Engineer: The target is a putative Se/S carrier protein-like domain-containing protein from Clostridia, possibly just one domain of it.

Its sequence: METMYIVAFNSTHNAIKTEKLLQKDDIKATTLPTPREISASCGISIKFEKEDLERVKNVLSENSIDCKGLFMIEKHEGGKRSASELN

The starting design, a 78-residue minibinder: GIRRALRLLRIIRELWPDDPSIQAWVRRNRAKLRAYERGEISERKMEAVVRTVEFFRRWYPPTEGERRRYRARRRAAQ

How does the binder sit?

Analyst: Every structure and binding outcome here comes from computation, and nothing is measured. The binder uses mainly its second and third helices. Its Ser21, Ile22, Trp25 and Phe56 gather around target Pro33, and Trp25 hydrogen-bonds to the backbone of target Thr31. Binder Arg28 and Arg58 form salt bridges with target Glu19 and Glu2, respectively. Binder Trp59 lies across a patch of target strands comprising Glu2, Thr3, Met4, Ile73, Lys75 and Arg81.

Engineer: Would P20I+E66D bind more weakly than the starting design, or more strongly?

Analyst: Probably neither; the predictions are roughly equal. In binder helix 2, Pro20 rests on target Cys42, while Glu66 in helix 4 only grazes target Arg36. Neither replacement keeps a steady contact, which suggests these contribute little. The starting design stays.

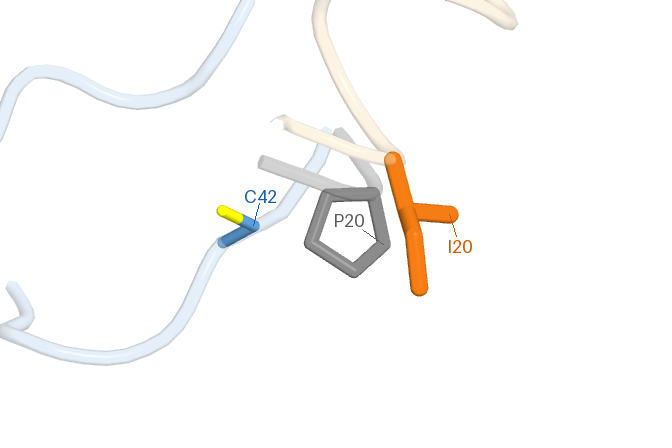
P20I near target Cys42, with the old side chain gray, the new one orange and target residues blue. The close-ups each come from a single predicted structure, whose polar contacts are dashed; the description keeps to bonds found in a majority of the models.

Engineer: Would you keep S21E+W59F or drop it?

Analyst: Drop it; predicted binding suffers. Binder Glu21 gains a hydrogen bond to target Thr12, but loses serine's contact with target Pro33 and its bond to the Gly43 backbone. Binder Phe59, smaller and lacking the indole NH, gives up target Thr3 and the hydrogen bond to Glu2. Either substitution could be responsible.

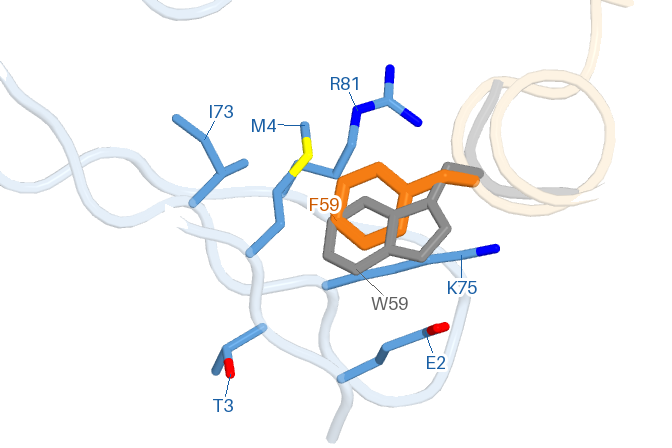
W59F with target Glu2, Thr3, Met4, Ile73, Lys75 and Arg81.

Engineer: Say whether I22F+R28N+F55M+Y60A hurts or helps binding.

Analyst: It hurts badly in the prediction, leaving no reliable placement for the binder. Originally, binder Ile22 meets target Pro33, Arg28 pairs with target Glu19, Phe55 covers target Met4, Leu32 and Lys47, and the loop residue Tyr60 rests on target Pro35 and Arg81. With so much disturbed, the blame cannot be assigned.

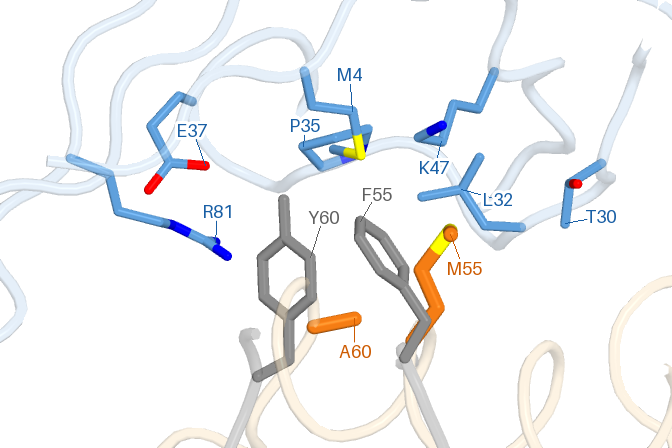
F55M+Y60A with target residues including Met4, Leu32, Pro35, Lys47 and Arg81.

Engineer: Does A24L bind less or more avidly than the starting design?

Analyst: More avidly, as modelled. Ala24 in binder helix 2 has no steady partner, whereas leucine reaches target Thr12, plausibly burying more nonpolar surface. Binder Arg28 also settles against target Ile16, and binder Thr52 against target Thr30. This becomes the best design so far.

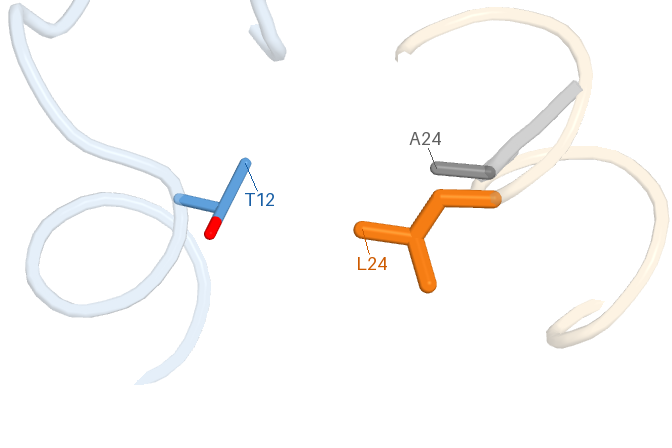
A24L beside target Thr12.

Engineer: Classify the effect of adding W25L+T52L+W59Y+Y60W: enhancing, neutral or detrimental?

Analyst: Strongly detrimental to predicted affinity, with no trustworthy pose. Leucine side chains cannot make the hydrogen bonds that binder Trp25 and Thr52 make to target Thr31 and Thr30. The aromatic swaps also alter the binder residues bonded to target Glu2 and Glu37. Any of these could matter.

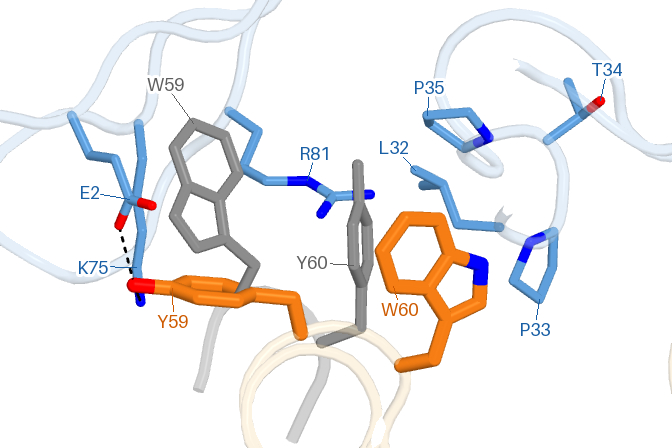
W59Y+Y60W with target residues including Glu2, Pro35, Lys75 and Arg81.

Engineer: Would R51H bind more weakly than the best design so far, or more strongly?

Analyst: Most likely neither; predicted binding is about equal. Neither arginine nor histidine at this spot in binder helix 3 steadily touches the target. A salt bridge between binder Asp19 and target Arg36 disappears without apparent cost. The design with A24L alone stays.

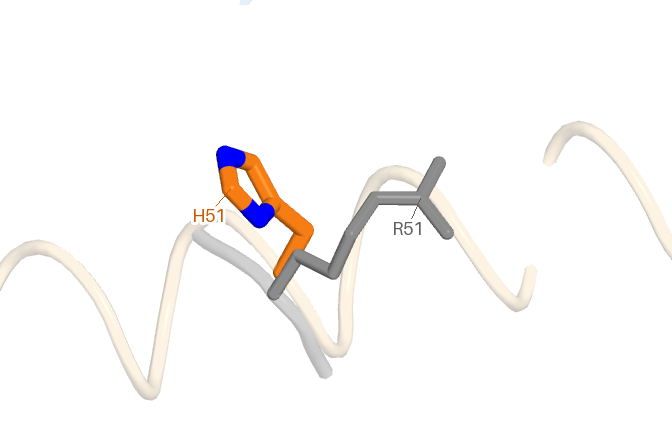
R51H, with no target residue close enough to be drawn.

Engineer: Keep V26I or drop it?

Analyst: Drop it; computed binding weakens. Neither valine nor isoleucine here in binder helix 2 has a steady target contact, and binder Glu66 even gains a salt bridge with target Arg36. The contacts don't explain the loss.

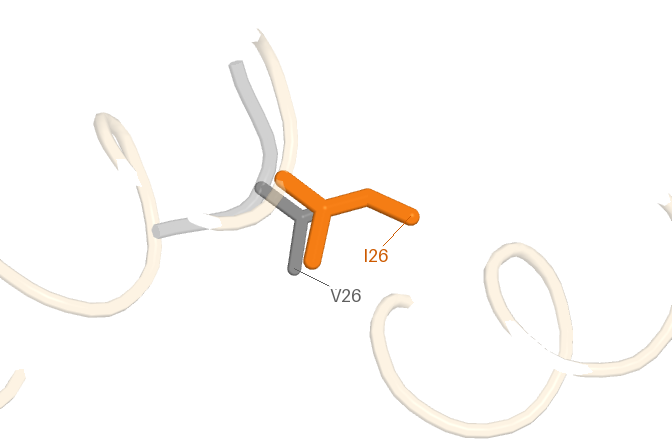
V26I, with no target residue near enough to show.

Engineer: Does R28W+F56M hurt or help?

Analyst: It hurts predicted binding greatly. Binder Trp28 spreads over target Ile16, Glu19, Thr31 and Ile44, but cannot form arginine's salt bridge. Binder Met56 still meets target Leu32 and Pro33, now without a ring, and binder Thr52 loses its hydrogen bond to target Thr30. The lost charge or the lost ring may outweigh the wider contact.

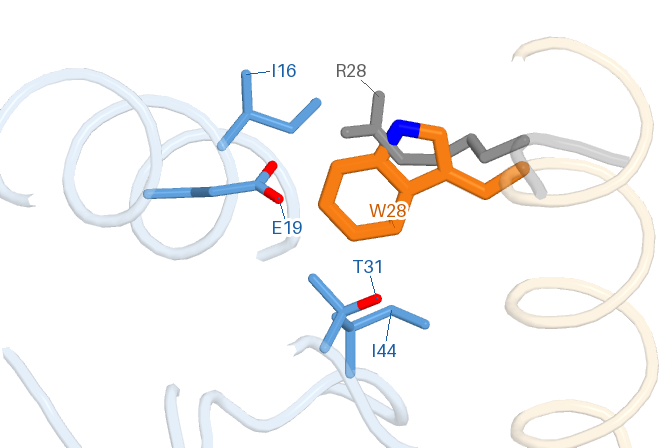
R28W with target Ile16, Glu19, Thr31 and Ile44.

Engineer: Does N29M+R51H+T52S+Y70H bind less or more avidly than the best design so far?

Analyst: More avidly, by prediction. Binder Met29 in helix 2 reaches target Thr31, and His51 meets target Thr30, both from previously idle positions. Binder Ser52 trades threonine's hydrogen bond to target Thr30 for one to the Thr31 backbone, while His70 in helix 4 has no steady contact. Elsewhere, binder Trp25 gains target Ile44, Leu24 leaves target Thr12, and the backbone bond to target Lys75 passes from binder Arg58 to Trp59. A closer fit along the target's Thr31 strand may explain the gain, though no substitution is isolated. All four carry forward.

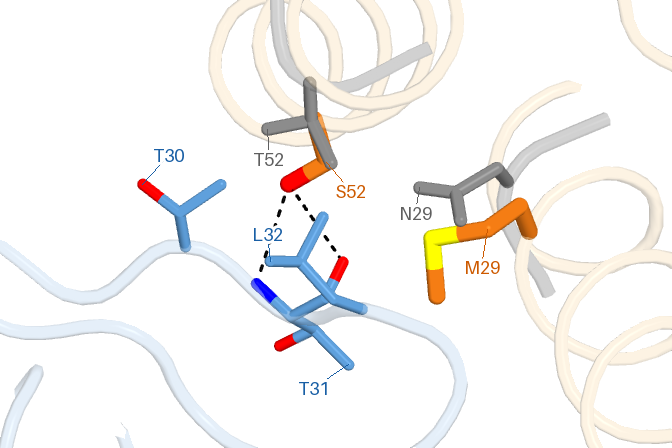
T52S+N29M with target Thr30, Thr31 and Leu32.

Engineer: Is L24T+W25F+S52E+W59Y enhancing, neutral or detrimental?

Analyst: Severely detrimental to modelled binding, and the binder's position becomes uncertain. Binder Phe25 cannot donate tryptophan's hydrogen bond to the target Thr31 backbone, and Glu52 puts a long, charged side chain where serine bonds to that same backbone. The packing of binder Leu24 against target Gly43 and Ile44, and of Trp59 across its patch, may suffer too.

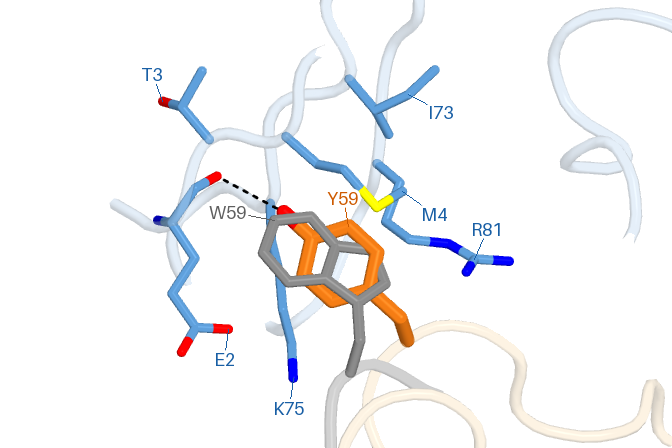
W59Y with target Glu2, Thr3, Met4, Ile73, Lys75 and Arg81.

Engineer: Would W25M+M29T+S52Y+W59R be weaker or stronger?

Analyst: Far weaker, the prediction says, with no dependable pose. Binder Trp25, Met29 and Ser52 all engage target Thr31, and all are replaced. Binder Arg59 would also bring positive charge toward target Lys75 and Arg81, though repulsion is only a guess.

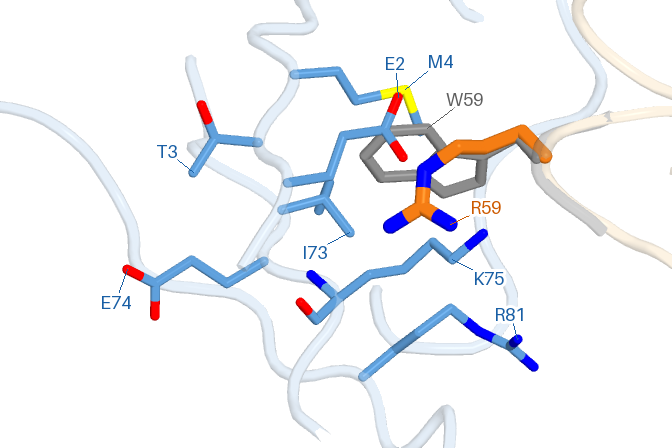
W59R laid onto the earlier design's pose, with target residues including Glu2, Met4, Lys75 and Arg81.

Engineer: Would you keep or drop K32N+S52Y+R58H+W59D?

Analyst: Drop it; expected binding falls sharply, and no clear arrangement emerges. It replaces binder Lys32 and Arg58, which form salt bridges with target Glu19 and Glu2. It also enlarges binder Ser52 and swaps Trp59's broad ring for a small acid near target Glu2. Their separate costs are unknown.

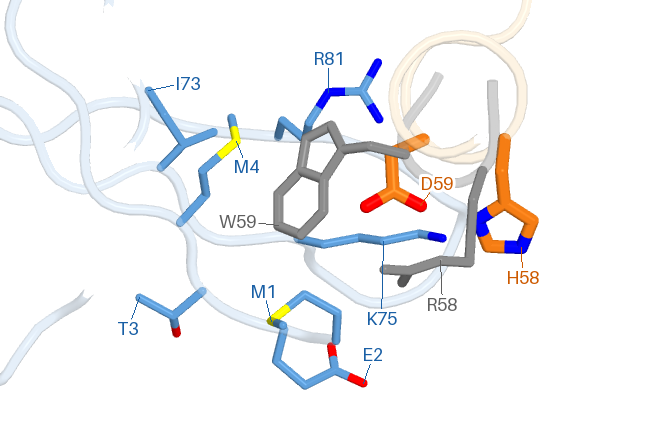
W59D+R58H with target residues including Glu2, Met4, Ile73, Lys75 and Arg81.

Engineer: Say whether W25Q hurts or helps.

Analyst: It hurts predicted binding severely, and this substitution alone leaves the binder without a reliable pose. Binder Trp25 bonds to the backbone of target Thr31 while lying against target Thr31, Leu32, Pro33 and Ile44. Glutamine can donate a hydrogen bond too, so the large, rigid ring probably supplies something essential.

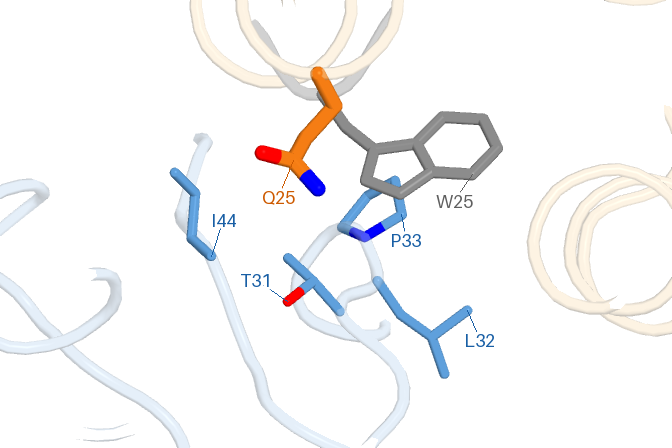
W25Q with target Thr31, Leu32, Pro33 and Ile44.

Engineer: Does F56I bind less or more avidly?

Analyst: Far less avidly, as computed. Phe56 in binder helix 3 rests on target Pro33, and isoleucine touches both Pro33 and neighbouring Leu32, so the contacts alone don't explain it. Aromatic faces often stack well on proline rings, and losing that could account for this result as well as the design containing F56M.

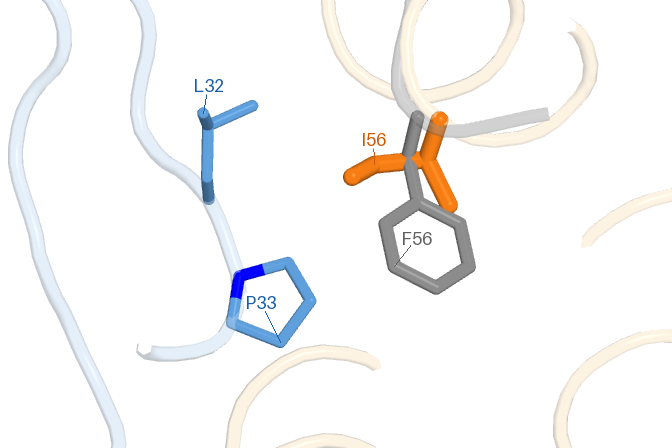
F56I with target Leu32 and Pro33.

Engineer: Classify L24V: enhancing, neutral or detrimental?

Analyst: Neutral for predicted affinity. Binder Val24 keeps target Ile44 but no longer reaches Gly43, and binder Trp25 slips off Ile44. A shorter branched hydrophobic side chain seems sufficient here. The best design so far retains Leu24.

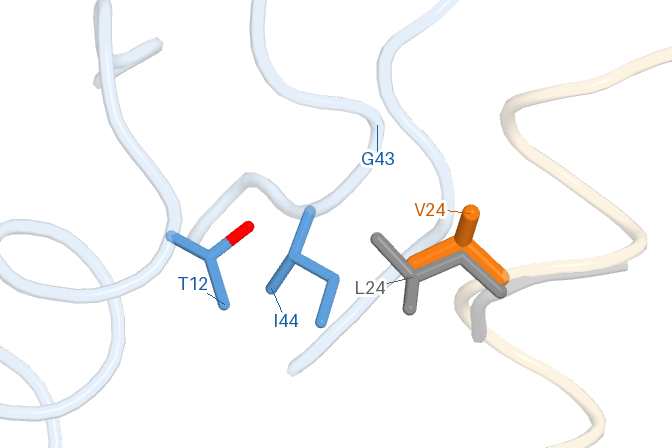
L24V with target Thr12, Gly43 and Ile44.

Engineer: Would K32N+S52Y+F56Y+W59F bind more weakly or more strongly?

Analyst: Much more weakly, by prediction. Binder Asn32 loses the salt bridge to target Glu19, and Tyr52 leans on target Thr30 without serine's bond to Thr31. Binder Tyr56 stays on target Pro33, and Phe59 still occupies the strand patch. Binder Met29 and Phe55 lose target Thr31 and Leu32, respectively, so a looser hold on that strand may contribute.

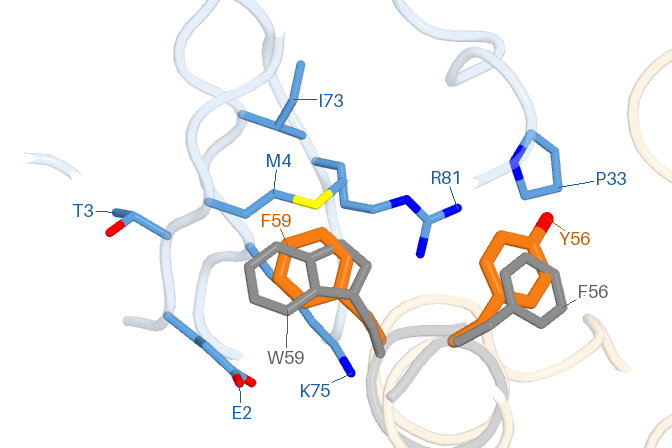
W59F+F56Y with target residues including Glu2, Met4, Pro33, Lys75 and Arg81.

Engineer: Keep or drop L24K+K32Q+F55M+R58E?

Analyst: Drop it; modelled binding suffers heavily. Binder Lys24 gains a hydrogen bond to target Thr12, and Met55 trades target Met4 for Thr30. But binder Gln32 abandons target Glu19, and Glu58 turns an attraction to target Glu2 into a meeting of like charges. Electrostatics is a plausible cause, though not an isolated one.

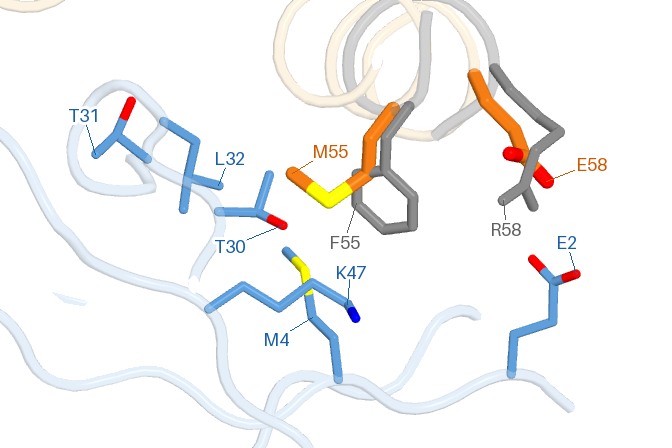
F55M+R58E with target Glu2, Met4, Thr30, Thr31, Leu32 and Lys47.

Engineer: Does S21D+I22L hurt or help?

Analyst: It hurts a great deal in the prediction. Binder Asp21 still touches target Gly43, and Leu22 still touches target Pro33, so the local contacts don't explain it. Further along, binder Trp25 loses target Ile44, Met29 loses target Thr31, and Arg58 approaches the likewise positive target Lys75. The new charge or altered branching may shift how helix 2 sits.

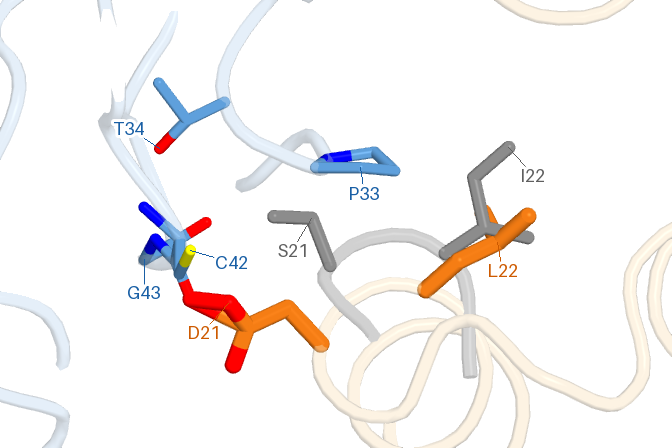
S21D+I22L with target Pro33, Thr34, Cys42 and Gly43.

Engineer: Does F55V+R58H bind less or more avidly than the best design so far?

Analyst: More avidly, as predicted. In binder helix 3, Val55 keeps target Leu32 and Lys47 and exchanges Met4 for Thr30. Binder His58 replaces the salt bridge to target Glu2 with packing and a hydrogen bond, and its backbone bonds to target Lys75 in place of Trp59's. Binder Trp59 gains target Ile73 and a backbone bond to Arg81, while binder Tyr60 gains target Pro35. The shorter side chains may let this end of the helix seat better. Both substitutions are kept, and neither gets sole credit.

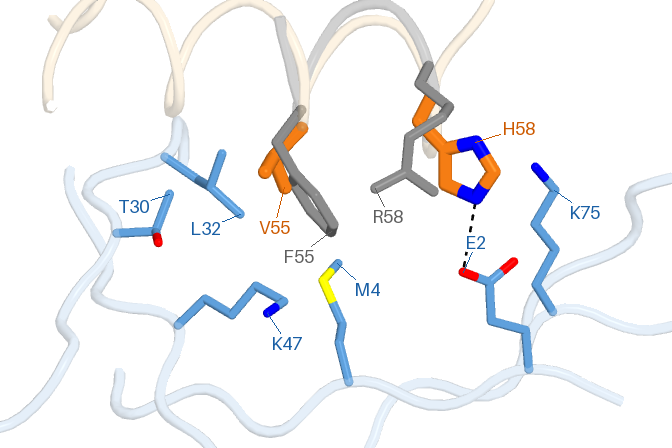
F55V+R58H with target Glu2, Met4, Thr30, Leu32, Lys47 and Lys75.

Engineer: Which design is best overall?

Analyst: That one, carrying A24L+N29M+R51H+T52S+F55V+R58H+Y70H. It is predicted to bind far better than the starting design, with a confidently modelled interface.

Its sequence: GIRRALRLLRIIRELWPDDPSIQLWVRRMRAKLRAYERGEISERKMEAVVHSVEVFRHWYPPTEGERRRHRARRRAAQ

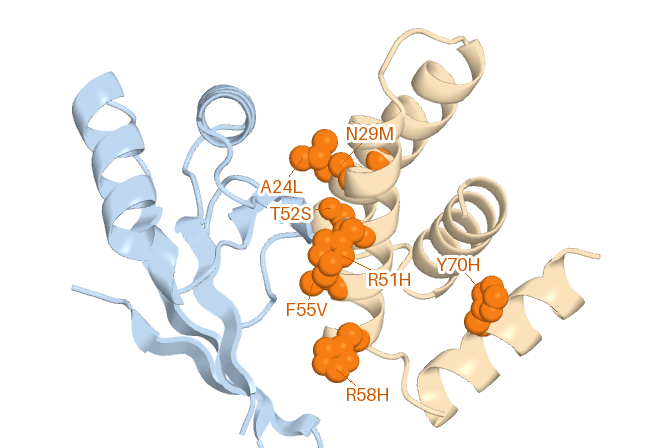
The whole final complex, with the target pale blue, the binder pale orange and side chains that differ from the start as orange spheres.

Engineer: What does this target want from a binder?

Analyst: The predictions favor aromatic packing and hydrogen bonding along the target strand from Thr30 to Pro33. The clearest cases are binder Trp25, which combines both, and Phe56 against target Pro33, since a single substitution at either is very costly. They also favor Trp59 across the patch around target Met4, and a small Ser52 bonded to the target Thr31 backbone, though that evidence comes from combined substitutions.

Around this core, they favor leucine or valine at binder position 24, near target Ile44. The best design also has nonpolar Met29 and Val55 along the strand, Ser21 and Ile22 by target Gly43 and Pro33, and Tyr60 on target Pro35. Its Lys32 and His58 offer a positive charge and a hydrogen bond to target Glu19 and Glu2, respectively.

The predictions argue against giving up the rings at binder positions 25 and 56 and, less certainly, against bulk at 52, acids at 21 or 58, and replacing Trp59. They also favor leaving binder Val26 in place over isoleucine, even though neither steadily touches the target.